User: The target is the fructose-specific EIIA component of a Bacillota phosphotransferase system, which imports sugar. Where is the site for this antibody Fv?

Target: MAMFTINNMNMNLEGHTQAEILVSLAELATSLNLVVDRDSLVKDYQEREQESTTGFGNGIAIPHAKSNNVKTAAILFGRSTTDIEWQSLDGKPVNTFISLLVPANEGDVHLKLLAQLSRKLVHQDFVEILKRGDTREVLEIINQAIS

Starting design: VH: DVQLQESGPSLVKPSQTLSLTCSVTGDSISSGLWSWIRKFPGNRLEYMGYVSYNGRTYYNPSLKSRISITRDTSKNQYYLDLNSVTTEDTATYYCANIMKGYWGQGTLVTVSA VL: DIVLTQSPATLSVTPGNSVSLSCRASQSLELMGHWYQQKSHESPRLLIKFAIVLESGIPSRFSGSGSGTDFTLSINSVETEDFGMYFCQQLRSRPLTFGGGTKLEIK

Predicted structure:
């Protein structure tokens, strides 16, 4: 199953705030027919952020949703043009986004993806490719991380 | 090498304000989250709060009316003020940056008459 | 607040044997948990980040596993330097909270 393809990427996400970036990610998901509707996914993202930050650190956020609004498990990738406040636990803003979307009944897939990504995100060489690599490089390393 | 060092009084009387300083060397407090954590007798740890790189604070609701965390970036120091202390505030106080794994040595503060 | 319950409270072990320390959360942490070691007269030392990631400089005999509500710190072939207190911490929800600790002591 192809959870992450070149179509799941937006290297120039619109937005200057967390709320705006979450809308842009939801628009990408909607354009790929991954979710019921954009506004429902924005609400899911916001509810998850209210529990605690998805700001992993080192400029990376992993906004994610496990909900009935998600039709198919998928990963989105994006970069913003500016640094965005995400209240990350390392106290740094973010500009690179890996979003996990999982149907409500696939909780095991959700935890597996989080574990696979978290294991890689502590490595600076992986993070540098996410921040500065081209589309092909990012596609390759994310698919390697979740394989 | 990054080092965090707590300083302040080791004895405080009830109803007074406990004031501690964390001096940070080897890293800048203008980056990251800088926390205060205390360890009570009996090994119970309590997260007290933080000050962030942009001056934003977070305080544990259990301490909200009594706690203040501030910083001075020119001195690379951040501070804890805990008002209206009681003997139940006797603990070892640590400054810390949890995400980077930095902890101070800890300072025991005893609250007694 | 998320409550973390560590068990056992005390674990006696002969050096060379392997042990597992448990941390259970009152609600799912996903992977948002850390493990610390604290020896007598020392500050806490970060061992494991995000439930499973070994911190740089920590011996490979330490490992973390689990997700959701059940987390384990494993020490393969305990060494005499490993005796002390072990704490779990959750970073999933504010306020951040700690477990009550497990004392690892020589049998």
């Amino acid at each position: 199953m192809a959870m992450f393809t070149i179509n799941n990427m937006n290297m120039n996400l619109e937005g200057h705030t967390q709320a705006e970036i979450l809308v842009s990610l939801a628009e990408l998901a909607t354009s790929l027919n991954l979710v019921v509707d954009r506004d429902s996914l924005v609400k899911d993202y916001q509810e998850r952020e209210q529990e605690s930050t998805t700001g992993f650190g080192n400029g990376i956020a992993i906004p994610h949703a496990k909900s009935n609004n998600v039709k198919t498990a998928a990963i989105l990738f994006g970069r913003s043009t500016t640094d965005i406040e995400w209240q990350s636990l390392d106290g740094k803003p973010v500009n690179t986004f890996i979003s996990l979307l999982v149907p409500a009944n696939e909780g095991d897939v959700h935890l597996k993806l989080l574990a696979q990504l978290s294991r890689k995100l502590v490595h600076q060489d992986f993070v540098e490719i996410l921040k500065r690599g081209d589309t092909r490089e990012v596609l390759e390393i994310i698919n390697q991380a979740i394989s | 090498d990054v080092q965090l060092q707590e300083s302040g009084p080791s004895l405080v009387k009830p109803s007074q304000t406990l004031s501690l300083t964390c001096s940070v060397t080897g890293d800048s407090i203008s980056s990251g989250l800088w926390s205060w954590i205390r360890k009570f007798p009996g090994n119970r740890l309590e997260y007290m709060g933080y000050v962030s790189y942009n001056g934003r604070t977070y305080y544990n609701p259990s301490l909200k009316s009594r706690i203040s965390i501030t910083r001075d970036t020119s001195k690379n120091q951040y501070y804890l003020d805990l008002n209206s202390v009681t003997t139940e505030d006797t603990a070892t106080y640590y400054c810390a940056n949890i995400m980077k794994g930095y902890w101070g040595q800890g300072t025991l503060v005893t609250v007694s008459a | 607040d998320i409550v973390l319950t560590q068990s056992p409270a005390t674990l006696s072990v002969t050096p060379g044997n392997s042990v597992s320390l448990s941390c259970r959360a009152s609600q799912s942490l996903e992977l948002m948990g850390h493990w610390y070691q604290q020896k007598s007269h020392e500050s806490p030392r970060l061992l494991i980040k995000f439930a499973i990631v070994l911190e740089s400089g920590i011996p490979s005999r330490f490992s973390g596993s689990g997700s959701g509500t059940d987390f384990t710190l494993s020490i393969n072939s305990v060494e005499t330097e490993d005796f002390g207190m072990y704490f779990c911490q959750q970073l999933r929800s504010r306020p951040l909270t700690f477990g009550g600790g497990t004392k690892l002591e020589i049998k």

Advisor: The site spans helices, neighboring loops and a strand residue, though the starting Fv has no reliable pose. Every structure and mutation effect here is computed, not measured. Numbering is sequential along each chain; antibody residues carry VH or VL, and the rest are the target's. The baseline is the best design so far.

User: Classify the predicted effect of VL R92I, in CDR-L3, on affinity: enhancing, neutral, or detrimental? The arginine has no assignable contacts.

Advisor: Detrimental, as predicted against the start, which remains the baseline. Neither version docks convincingly, so contacts cannot explain the loss.

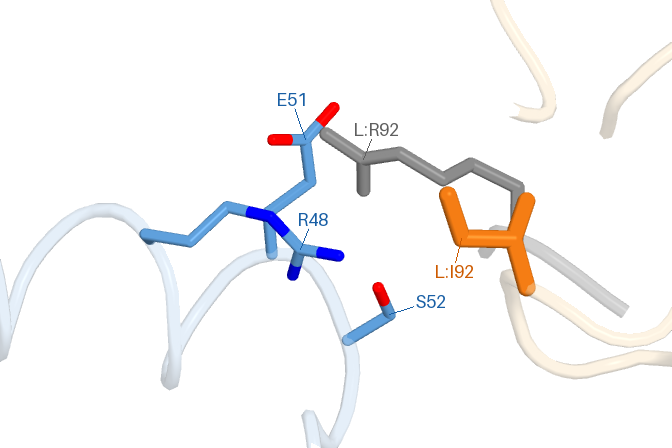
VL R92I near target R48, E51 and S52, with the old side chain gray, the new one orange and target residues blue. In every panel, a dashed line is a polar contact in that particular model; the text counts only contacts that most of the models share.

User: Should I expect VL L31V/M32L to leave binding intact, or change it? These CDR-L1 residues also lack defined partners.

Advisor: Expect a change for the better, making this the baseline. A pose emerges, with VL V31 against helical A115 and VL L32 grazing R48. Shorter aliphatic side chains may fit the helices better, but neither mutation is tested alone.

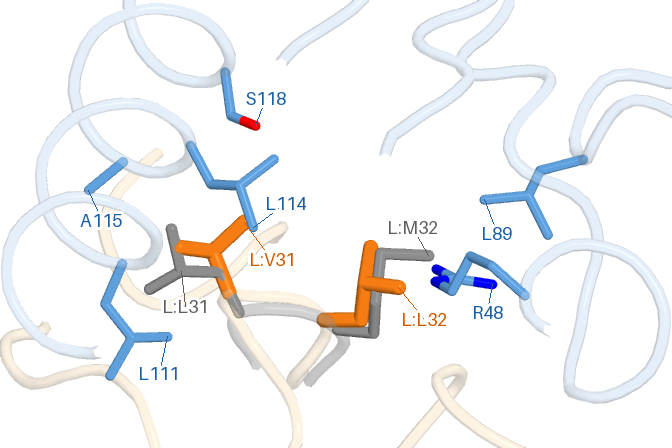
VL L31V/M32L with target R48, L89, L111, L114, A115 and S118.

User: What's the likely effect of VH L33P/R56I? VH L33 rests on L89 and G91; VH R56 contacts Q87 and salt-bridges E85.

Advisor: Likely no real change, so the baseline stays. VH P33 keeps only G91, and VH I56 just brushes Q87. New packing of VH Y53 on E85 and VL E30 on L111 may offset the losses.

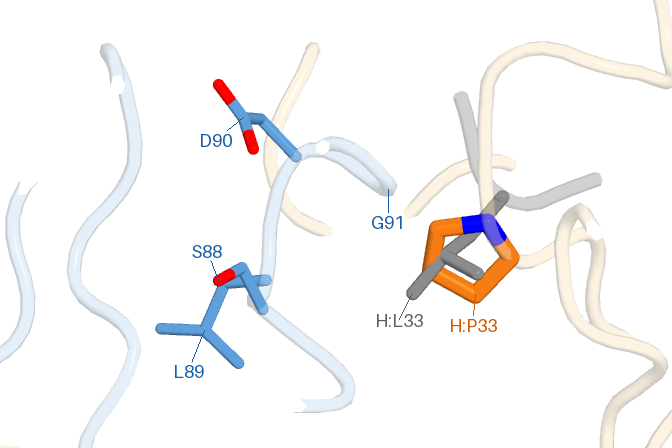
VH L33P with target S88, L89, D90 and G91.

User: VL F50, in CDR-L2, touches F56, L89 and V122. Is VL F50Y predicted to be enhancing, neutral, or detrimental?

Advisor: Enhancing, and it carries forward. VL Y50 keeps F56 and V122 and hydrogen-bonds to the F56 backbone. That bond may explain the predicted gain in this setting, although VH L33 leaves G91 and VH R56 loses its E85 salt bridge.

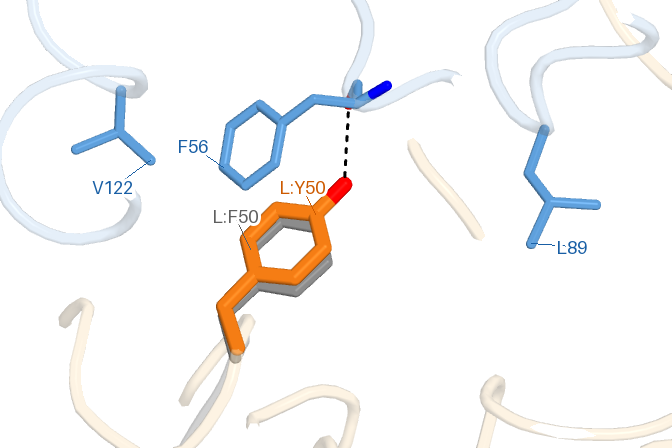
VL F50Y with target F56, L89 and V122.

User: VH M99, in CDR-H3, lies against L89 and D90. Should I expect VH M99Y to change binding?

Advisor: Expect it to stay intact; the baseline keeps methionine. VH Y99 touches only L89, so the ring apparently adds little here.

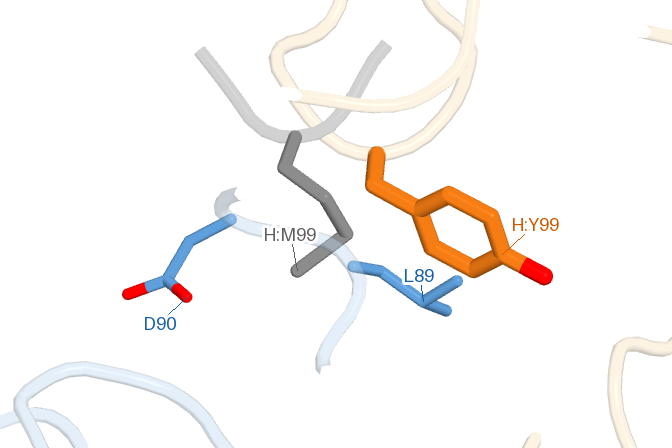
VH M99Y with target L89 and D90.

User: What's the likely effect of VH M99Y/VL R92F? VH M99 still touches L89 and D90, while VL R92 salt-bridges E51 and lies against R48.

Advisor: Likely a gain in binding, and both enter the baseline. VH Y99 contacts L89 and D90. VL F92 covers R48, E51 and S52, with a backbone hydrogen bond to S52, while VL L91 and VL R94 lose their hydrogen bonds. Since VH M99Y alone is neutral, VL R92F probably drives the gain, perhaps by removing repulsion from R48 while supplying a flat packing surface that isoleucine lacks.

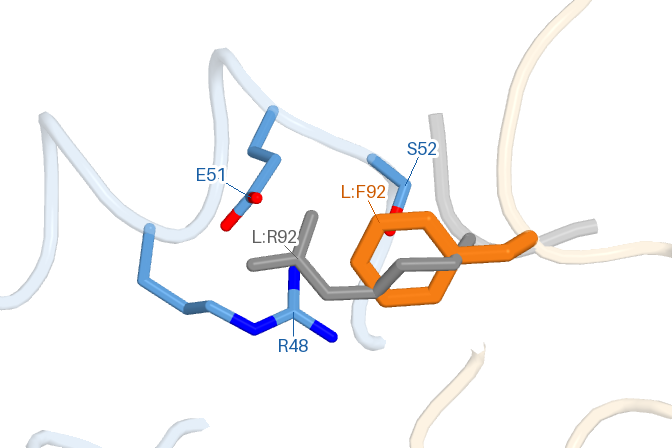
VL R92F with target R48, E51 and S52.

User: Classify VH S31Y/Y53F/Y99K: enhancing, neutral, or detrimental? VH S31 grazes K92, VH Y53 hydrogen-bonds to E85 and touches G91 and K92, and VH Y99 meets L89 and D90.

Advisor: Predicted to be strongly detrimental, so the baseline holds. No reliable pose survives. Losing the hydroxyl that meets E85, or placing a charge beside L89, could hurt, but the mutations cannot be separated.

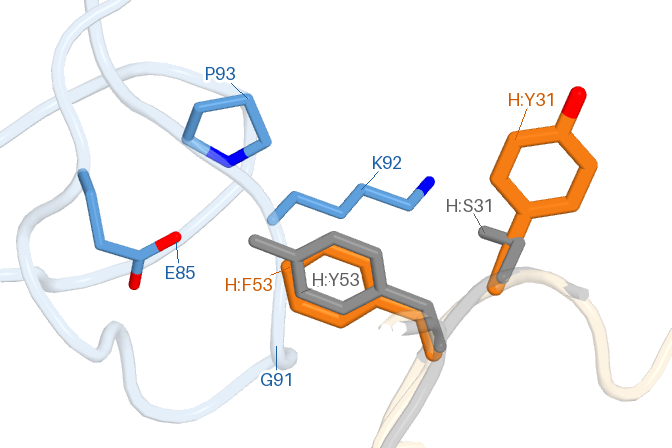
VH S31Y/Y53F, laid onto the earlier design's pose, with target E85, G91, K92 and P93.

User: Should I expect VH Y99W/VL Y50F to leave binding intact, or change it? VH Y99 sits on L89 and D90, and VL Y50 on F56 and V122.

Advisor: Expect it to stay intact, with no new baseline. VH W99 additionally reaches F56 and G57, and VL F50 keeps both partners. More contact need not help, and the VL Y50 hydroxyl, no longer hydrogen-bonded to the target, may now be dispensable.

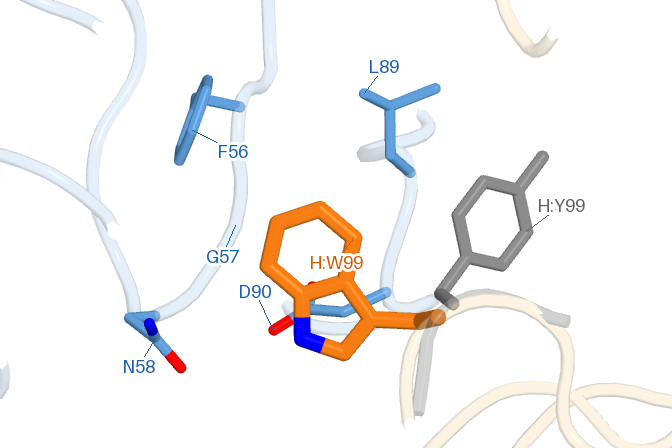
VH Y99W with target F56, G57, N58, L89 and D90.

User: What's the likely effect of VH L33F/VL L32S/VL F92Y? VH L33 touches G91, VL L32 touches L89, and VL F92 covers R48, E51 and S52.

Advisor: Likely a loss in binding, so none is kept. VH F33 shifts to Q87 and L89, VL S32 loses steady contact, and VL Y92 retains only the backbone bond to S52. VL Y50 also leaves V122. Reduced VL packing plausibly outweighs a new hydrogen bond from VH Y99 to the F56 backbone.

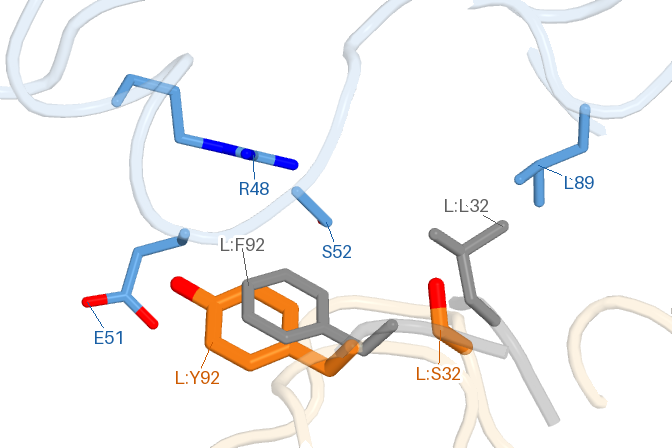
VL L32S/F92Y with target R48, E51, S52 and L89.

User: VL I52, in CDR-L2, leans on R119. Is VL I52S enhancing, neutral, or detrimental?

Advisor: Enhancing, by prediction, and it joins the baseline. VL S52 only skims R119. No new contact explains this, though a small polar residue may sit more comfortably beside the charged arginine.

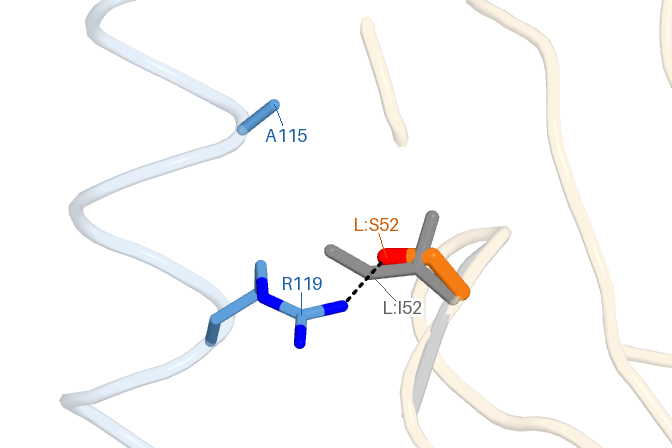
VL I52S with target A115 and R119.

User: Should I expect VH I29D/I98L to change binding? Neither isoleucine, in CDR-H1 and CDR-H3 respectively, touches the target consistently.

Advisor: Expect a change for the better; both carry forward. VH D29 forms a salt bridge with K92, while VH L98 still has no regular partner. The charge pair is the plausible cause, though no design isolates it.

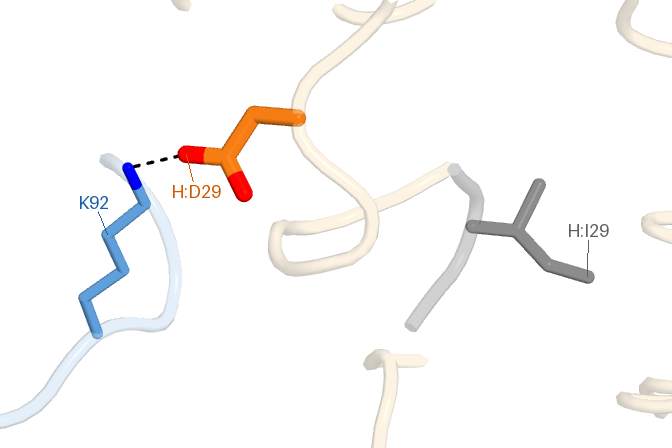
VH I29D with target K92, the old binder laid onto the new pose.

User: What's the likely effect of VL Y50K, replacing the ring against F56 and V122?

Advisor: Likely a large loss in binding, so tyrosine stays. VL K50 touches F56 and hydrogen-bonds to its backbone, but both it and VL K49 lose V122. VH contacts with G91 and G57 also go. This hydrophobic patch seems to need packing that a charged hydrogen-bond donor cannot replace.

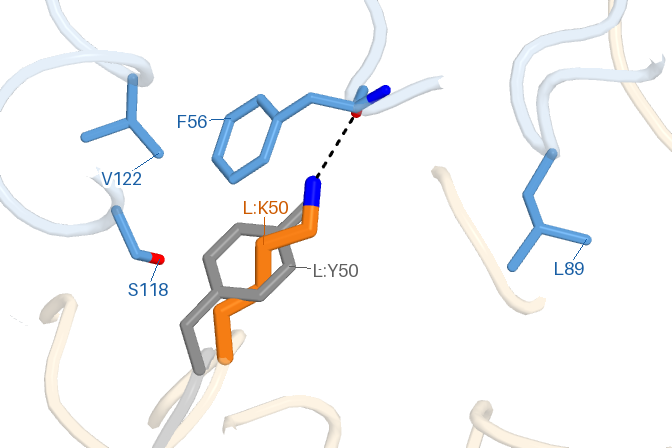
VL Y50K with target F56, L89, S118 and V122.

User: Classify VH S52D/VH N54R/VL Y50F: enhancing, neutral, or detrimental? Both CDR-H2 residues lack stable contacts, and VL Y50 rests on F56 and V122.

Advisor: Predicted to be enhancing, so this becomes the baseline. VH R54 salt-bridges E85, VH D52 finds no steady partner, and VL F50 preserves the ring's contacts. VH Y99 also gains a hydrogen bond to the F56 backbone. The new polar interactions may be responsible, but the credit belongs to the set.

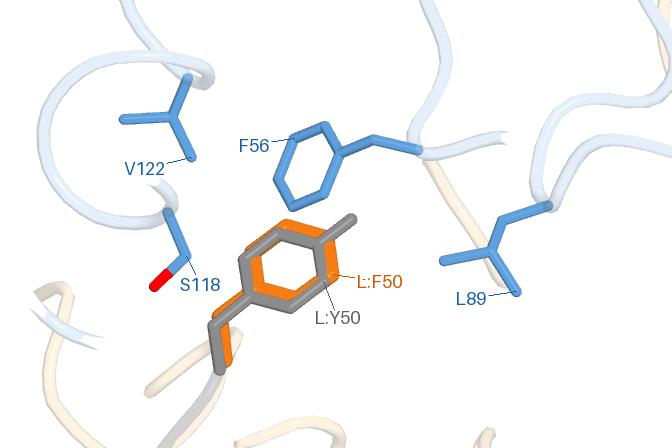
VL Y50F with target F56, L89, S118 and V122.

User: Should I expect VH Y53R/VH Y99V/VL E30N to change binding? VH Y53 touches G91 and P93; VH Y99 bonds to F56 and contacts L89 and D90. VL E30 salt-bridges R48, hydrogen-bonds to H64 and touches L111 and L114.

Advisor: Expect a change much for the worse, leaving the baseline in place. The Fv no longer settles into a credible pose. Removing two rings and a charge pair probably strips several anchors, though their shares are unknown.

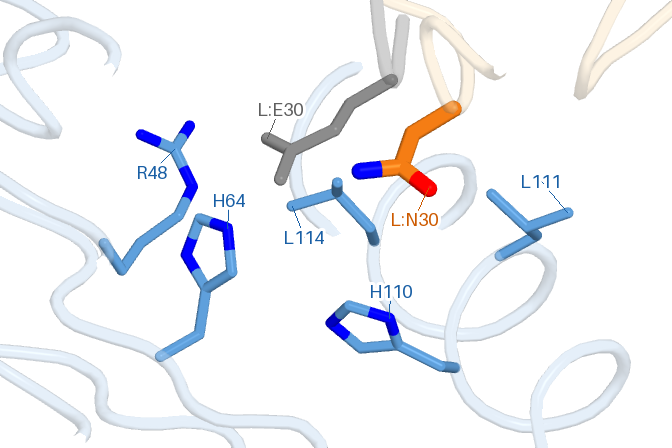
VL E30N with target R48, H64, H110, L111 and L114.

User: What's the likely effect of VH L33A/VL F50V? VH L33 contacts D90 and G91, and VL F50 contacts F56 and V122.

Advisor: Likely a loss in binding, so neither is kept. VH A33 trades packing for a backbone-to-backbone hydrogen bond with D90. VL V50 retains its partners, but VL K49 leaves V122, VL S67 leaves L111, and VH Y99 bonds to N58 instead of F56. The smaller side chains may let the interface shift.

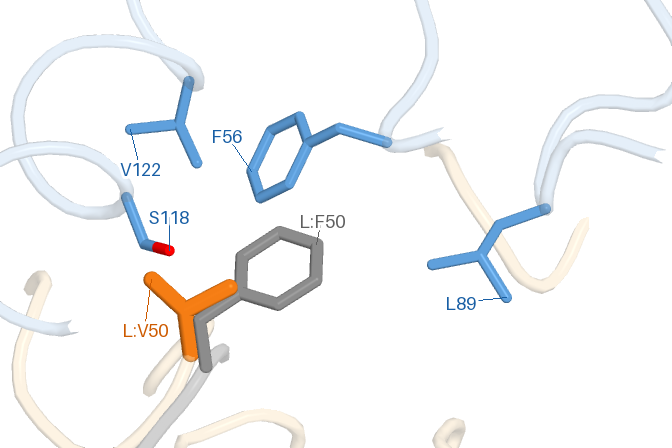
VL F50V with target F56, L89, S118 and V122.

User: Which design is best overall, and what does this target want?

Advisor: The best carries VH I29D/S52D/N54R/I98L/M99Y and VL L31V/M32L/I52S/R92F. It has a confidently modelled interface and is predicted to bind far better than the start.

Final design: VH: DVQLQESGPSLVKPSQTLSLTCSVTGDSDSSGLWSWIRKFPGNRLEYMGYVDYRGRTYYNPSLKSRISITRDTSKNQYYLDLNSVTTEDTATYYCANLYKGYWGQGTLVTVSA VL: DIVLTQSPATLSVTPGNSVSLSCRASQSLEVLGHWYQQKSHESPRLLIKFASVLESGIPSRFSGSGSGTDFTLSINSVETEDFGMYFCQQLFSRPLTFGGGTKLEIK

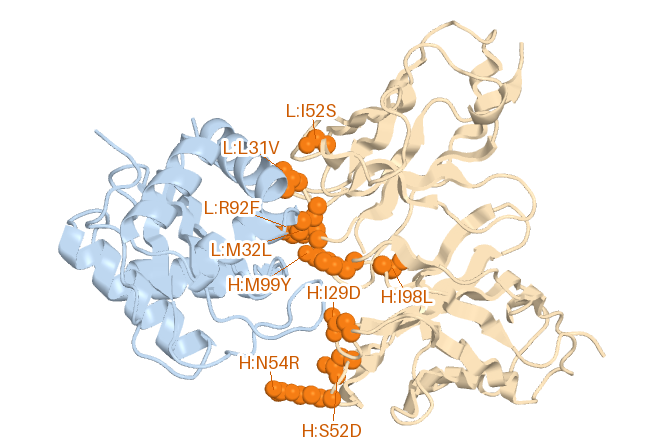
The final complex, with the target pale blue, the binder pale orange and side chains that differ from the start as orange spheres.

The predictions favor aromatic rings at VL 50 against F56 and V122, at VL 92 across R48, E51 and S52, and at VH 53 on G91 and P93. VH 99 accepts large uncharged residues beside L89 and D90. Aliphatic side chains fill in: VL V31 on L114 and A115, VL L32 on L89, and VH L33 on D90 and G91.

Around that packing, they favor complementary charges, with VH D29 facing K92, VH R54 and VH R56 facing E85, and VL E30 facing R48, plus a small polar residue at VL 52. They argue against lysine at VL 50 and, with less certainty because the mutations come in groups, against shrinking the packing residues or putting lysine or valine at VH 99.